Engineer: Here is the target, a ribosomal protein bS18-alanine N-acetyltransferase from an unclassified Candidatus Arthromitus, possibly just one domain of it: MIDFKKIHVKKSNSSHINSIYLISKSNIKNSWSIESFNDDFNNIFSEYFSLMYENKIIGFISIWVIIDEVTITNISIHNEYKGIGLSNYLMDYLINNYDNYTILLEVRESNKIAINLYKKFKFKEIGRRNNYYKFPSEDAIIMKKF

And the starting design, an 84-residue minibinder: GILEAIRRAMAKAEADGNFALYDKLAEIYDLMAPGIANFDSFSPEKKRKFLIAIEFAALALGLPNPDAQKKAVEKIIDYVKRNQ

Here is the predicted structure of the unmutated complex.
């Protein structure tokens, strides 16, 4: 039984990156290498936030912040913790801390669960990129928070 | 300045055969060059927004990953266009 009182979101530090990589690798098709996560974590535009259960990293969200625009680059929940709405903690944190920004994302067209999550948070489809994703090849839906 | 930094990045992209990046760097160059030439005529608010765009362009040019650089430049192009 998850004790939801022990869940919180905090800014990631470099010691989180290995766990973030492992969570991403297990959940995301064609996920980034550990080198790519390290490079992106040190990217001046990037911000990372870890979803914590006590001292355990059980999810994360990564974003780029460029001028007045936030782009969600990754969001993932540890497999053992999926299916109980924990991604809502990450989305709430993002929206509350970046409420004056334009927030955008790309998502696989087939990822109906993620698309429905984003619609719950007032994202709407504004465009499409053909064959944006690989392995397998798939269109991206571009969504903007309104 | 930023125009010289963009030209150096364009030369590197061309030498690497990365024409997708080259094209985006050329686009932001063409977008920024007139603004730099006419900067003194801008309102204070337009000057502020343009200087922010220049700062972020310089940061984007420092990204080591060419695909990340291209994506960041695309976002800055969009910002400059909607604030013209």

How does it sit?

Analyst: Every structure and binding effect here is calculated, not measured. The binder docks mainly through its third and fourth helices. From helix 3, I52 meets target I67, F56 lies against F45, I66 and I67, and L59 covers I44 and F45. Binder A60, the loop residue L63 and helix 4's A72 also surround F45.

Along helix 4, A68 and K71 rest on target W64, with K71 also pairing with E106. Binder K75 lies along I66, forms a salt bridge with E69 and hydrogen-bonds to T71. Finally, binder Y79 covers target I67 and D68, and R82 pairs with D68.

Engineer: What does F56K do?

Analyst: Predicted binding is far weaker, and the mutant has no reliable pose. Lysine puts a charge where a ring lay against target F45, I66 and I67, and burying it there is probably costly. The starting design remains the current lead.

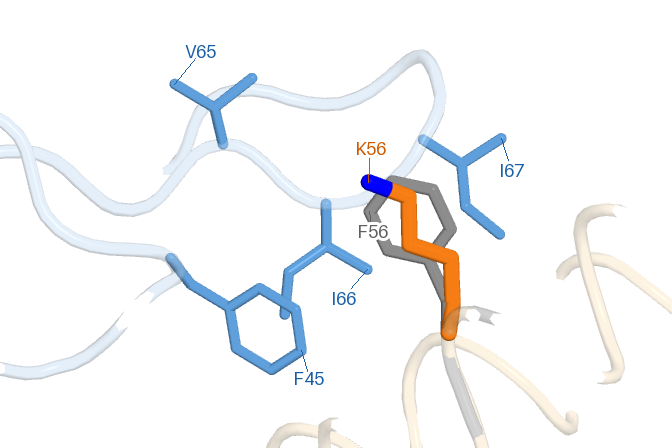
F56K overlaid on the earlier pose near target F45, V65, I66 and I67, with the old side chain gray, the new one orange and target residues blue. Each close-up shows one of several predicted models, with close polar atoms joined by dashes; a bond that most other predictions lack is treated as absent in the text.

Engineer: And Y79K?

Analyst: The modelled interface deteriorates sharply, leaving no trustworthy placement. Lysine might seem a good partner for target D68, but it likely cannot replace the broad ring that also covers I67. Y79 stays.

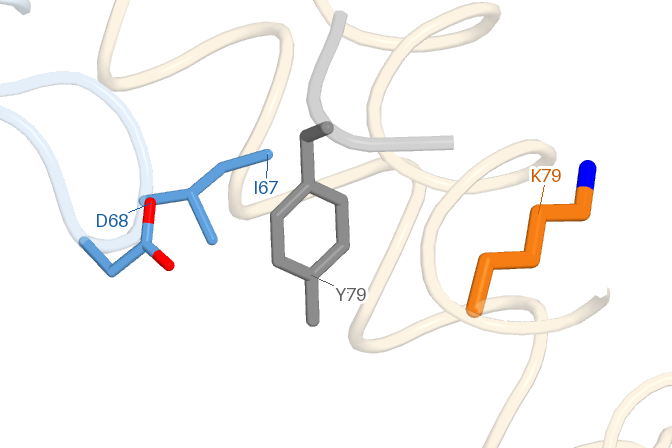
Y79K overlaid on the earlier pose, with target I67 and D68.

Engineer: What about L59A, A72K and K75G together?

Analyst: The calculation strongly disfavors them, and cannot dock the mutant with confidence. They trim the cover over target I44 and F45, put a long charged chain beside F45, and remove the lysine that reached I66, E69 and T71. Any of these could be responsible, and none is kept.

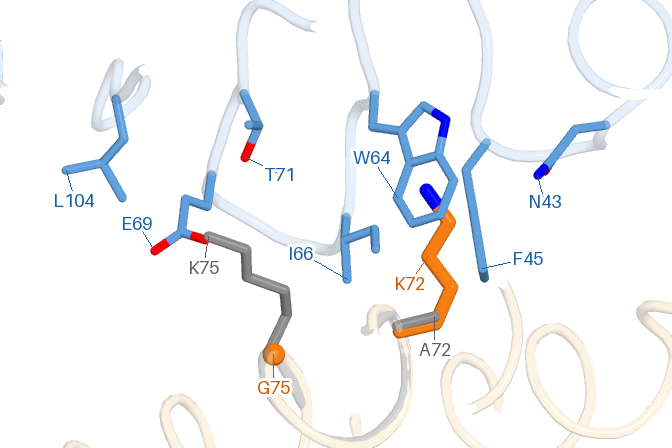
A72K and K75G overlaid on the earlier pose, with target F45, W64, I66, E69 and T71 among the residues drawn.

Engineer: How does F56L fare?

Analyst: Predicted binding is much weaker, with no dependable pose, so F56 stays. Leucine is hydrophobic but smaller and branched, which suggests that spanning target F45, I66 and I67 takes the ring's size or flatness.

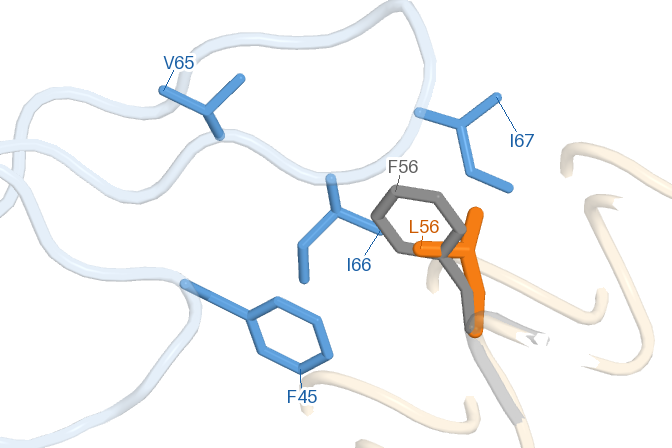
F56L overlaid on the earlier pose, with target F45, V65, I66 and I67.

Engineer: And K75L?

Analyst: It is heavily disfavored by the calculation, and the docking becomes uncertain. Leucine could still lie against target I66, but it has no amino group for E69 or T71. Lysine's slim stalk and polar tip seem suited to that mixed surface, and it is retained.

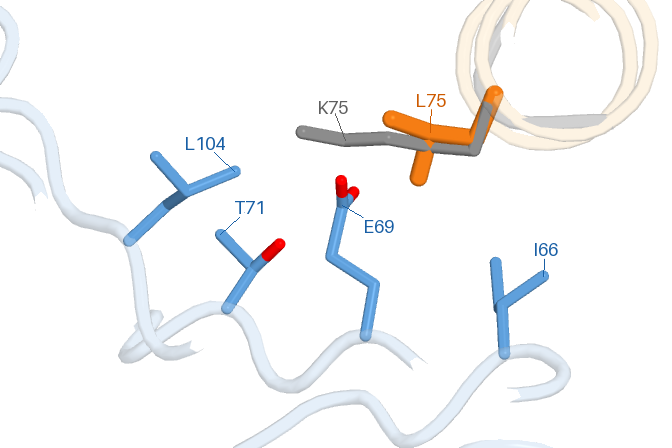
K75L overlaid on the earlier pose, with target I66, E69, T71 and L104.

Engineer: What happens with A60M?

Analyst: The modelled interface deteriorates badly, and no convincing pose emerges. Alanine's methyl group already touches target F45, so methionine probably has no room. The current lead is unchanged.

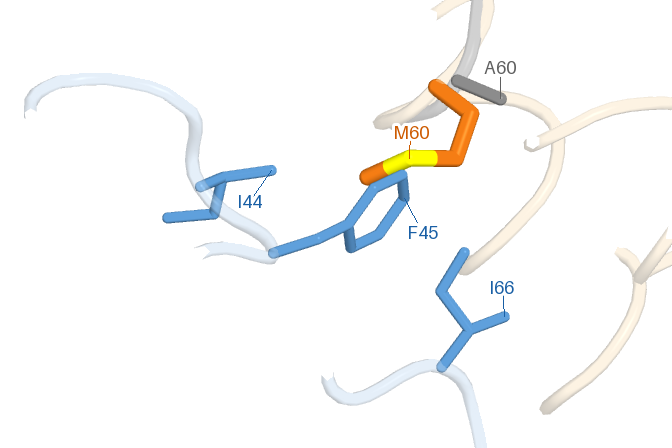
A60M overlaid on the earlier pose, with target I44, F45 and I66.

Engineer: What about L63A?

Analyst: Predicted binding is far weaker, so it is dropped. Leucine pressed against target F45, whereas alanine only grazes F45 and N43. Binder P64 picks up D39 and N43, and R82 pairs with E69, but F56 loses F45 and Y79 comes off D68. This loop leucine apparently helps seat the neighboring helices.

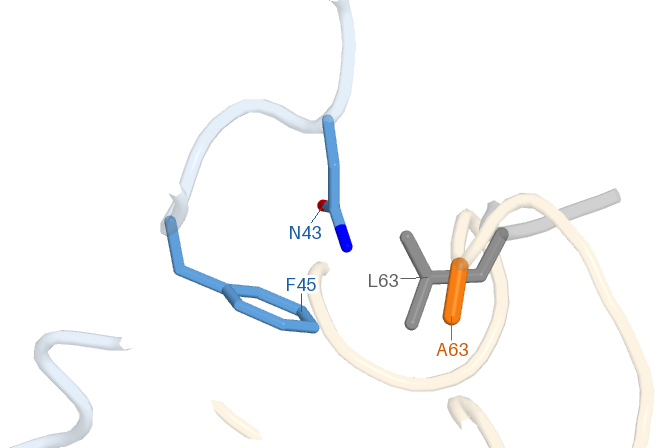
L63A beside target N43 and F45.

Engineer: And I52L?

Analyst: The modelled interface improves, and this mutant becomes the current lead. Either side chain rests on target I67. Elsewhere, binder A72 gains W64, while K71 loses its salt bridge to E106. Leucine generally suits helices better and may settle more comfortably, though the contacts give no clear cause.

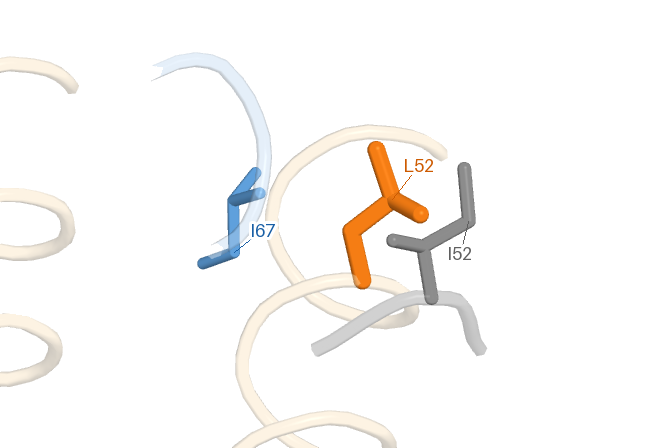
I52L beside target I67.

Engineer: What do L25N, A58R and L59M do on top of that?

Analyst: Predicted binding is stronger, and all three are carried forward. Position 25, in helix 2, and position 58, in helix 3, make no lasting target contact before or after. With I52L in place, L59 touched only target F45, whereas M59 reaches I44 as well. A flexible methionine plausibly fits that hydrophobic edge, but the credit belongs to the group.

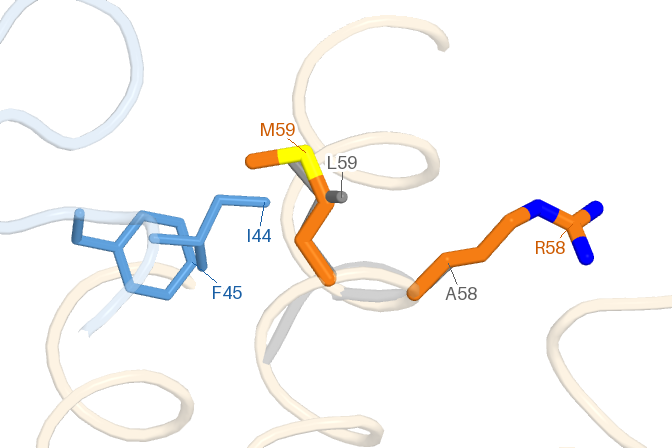
L59M and A58R, with target I44 and F45.

Engineer: How about A68D?

Analyst: The calculation disfavors it, so A68 stays. Aspartate still rests on target W64, but it comes close to target D40, and the two negative charges probably repel. Binder A72 also loses its contact with W64.

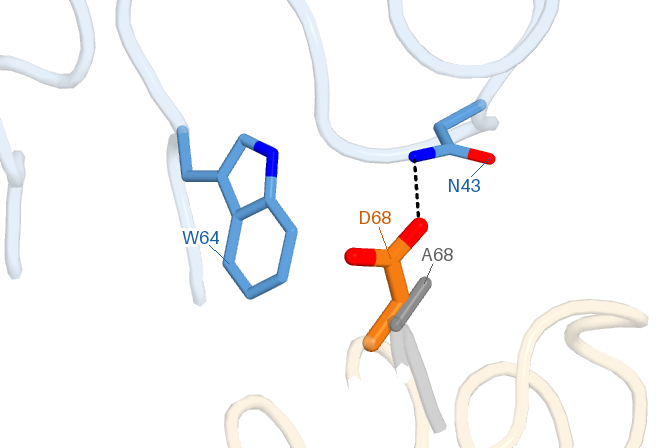
A68D beside target N43 and W64.

Engineer: And A57L?

Analyst: This substitution is favored by the calculation and joins the current lead. Neither residue at this helix 3 position stays in touch with the target, so contacts do not explain the gain. Leucine might firm up the binder's own packing.

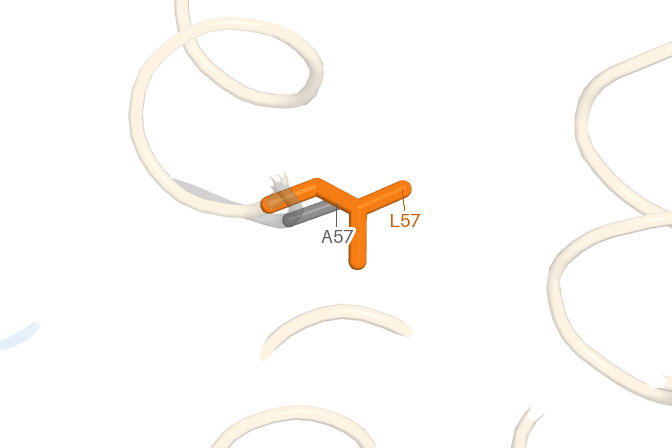
A57L, with no target residue close enough to be drawn.

Engineer: What does F56M give?

Analyst: Much weaker predicted binding, and no credible pose, so it is set aside. Like lysine and leucine, methionine lacks a rigid aromatic face, which target F45, I66 and I67 appear to need.

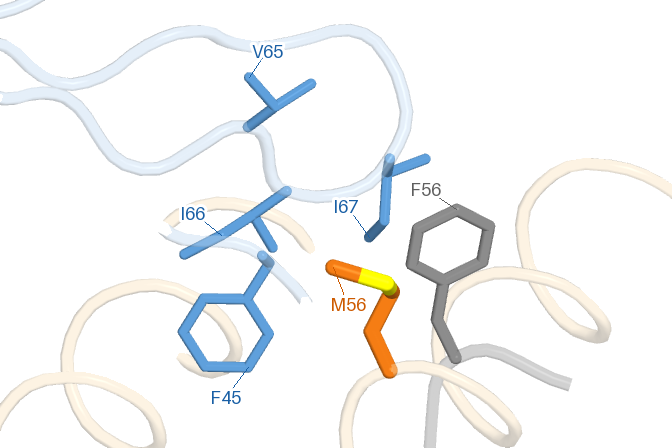
F56M overlaid on the earlier pose, with target F45, V65, I66 and I67.

Engineer: And A53F?

Analyst: The modelled interface deteriorates severely, and A53 is kept. On helix 3, alanine only brushed target I67, while phenylalanine packs against it. Binder K75 pairs with E106, D78 pairs with R129 and Y79 hydrogen-bonds to D68, but K75 gives up its hydrogen bond to T71. The added bulk may push helix 4 out of position.

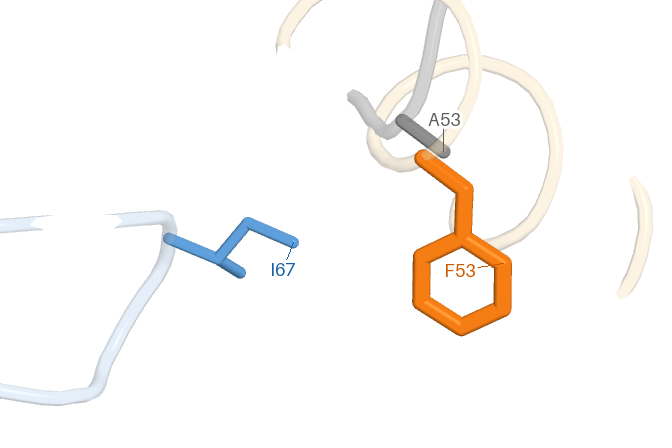
A53F beside target I67.

Engineer: What about A60V?

Analyst: Predicted binding is weaker, so alanine stays. The binder shifts, and position 60, F56 and M59 all lose target F45. Binder A68 leaves W64, and new contacts from K75 to W64 and E106 and from D78 to R129 do not compensate. Together with A60M, this suggests a space that only a small residue fits.

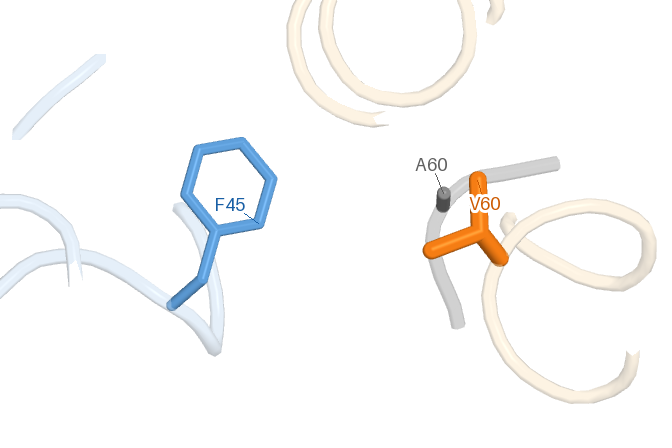
A60V beside target F45.

Engineer: What do A11E, A20E and A68H do together?

Analyst: Predicted binding is about the same, and the current lead stands. The glutamates, in helices 1 and 2, make no steady contact, like the alanines before them. H68 keeps target W64 and adds W32 and S36. Binder L63 gains N43, P64 gains D39 and N65 hydrogen-bonds to S36, while A60 loses F45. Position 68 appears to have room for a ring, though the wider footprint brings no net benefit in this combination.

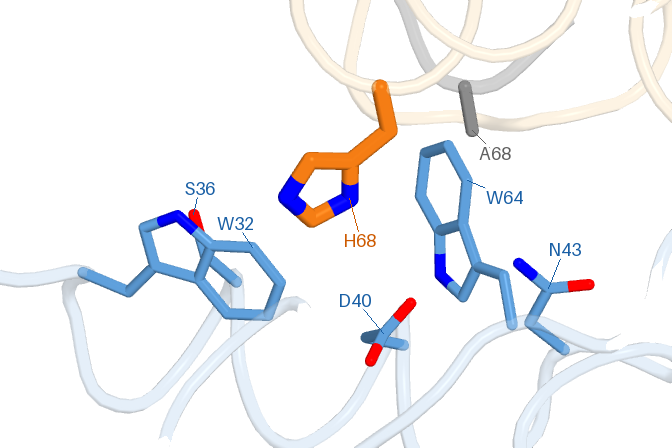
A68H with target W32, S36, D40, N43 and W64.

Engineer: And N65E, K75R and Y79H?

Analyst: That mutant is strongly disfavored by the calculation and is not adopted. Loop position 65 loses its faint touch on target D39. R75 keeps I66 but leaves T71, pairing with E106 while approaching the like-charged R129. H79 holds I67 but not D68. The helix 4 changes look the likelier causes, although this mutant cannot separate them.

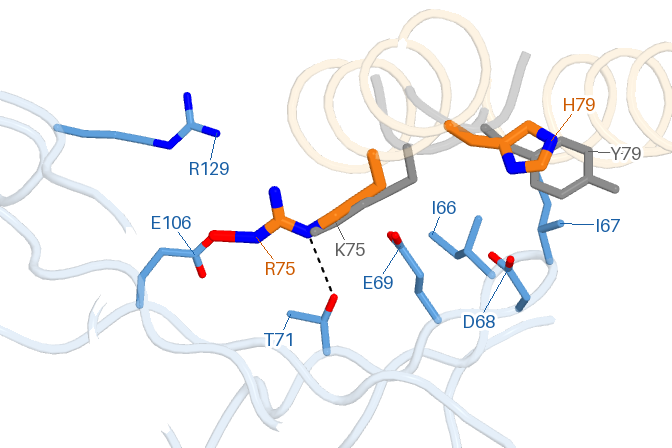
K75R and Y79H, with target I66, I67, D68, E69, T71, E106 and R129.

Engineer: What about A53V, A72G and R82Q?

Analyst: The modelled interface deteriorates greatly, and none is retained. V53 only skims target I67, as alanine did. G72 lacks the methyl group that met F45 and W64, merely brushing W64 and I66, and glycine tends to loosen helices. Q82 loses the D68 salt bridge and just grazes E69 and K144. Binder K75 again trades its T71 hydrogen bond for E106, nearing R129, which pairs with D78. No single substitution can be blamed.

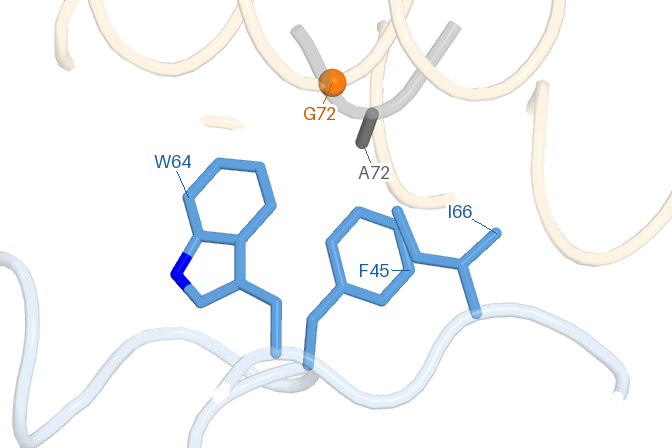
A72G with target F45, W64 and I66.

Engineer: Which design comes out best overall?

Analyst: The one carrying L25N, I52L, A57L, A58R and L59M. Its interface is confidently modelled, and predicted binding is far stronger than at the start. Its sequence is: GILEAIRRAMAKAEADGNFALYDKNAEIYDLMAPGIANFDSFSPEKKRKFLLAIEFLRMALGLPNPDAQKKAVEKIIDYVKRNQ

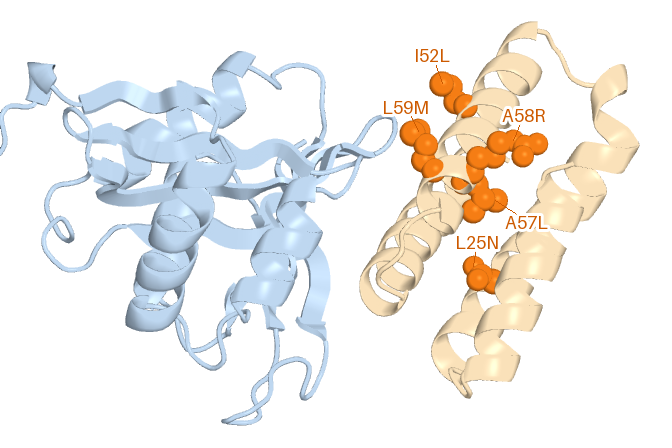
The whole final complex, with the target pale blue, the binder pale orange and side chains that differ from the start as orange spheres.

Engineer: So what does this target want from a binder?

Analyst: The predictions favor close hydrophobic packing around target F45, I66 and I67. On the binder, that means phenylalanine at 56, a small alanine at 60, leucine at 52 and 63, and tyrosine at 79. Methionine at 59, alanine at 72 and arginine at 82, opposite target D68, also belong to the favored design, though they were only changed in groups. Lysine suits position 75, lying along target I66 and hydrogen-bonding to T71, and leucine is favored at 57, away from the interface.

The calculations argue against losing the ring at 56 or 79, shrinking 63, enlarging 60, adding bulk at 53, or putting an acid at 68 near target D40. Extra salt bridges are no sure gain either: mutants in which binder K75 leaves target T71 for E106 are consistently disfavored.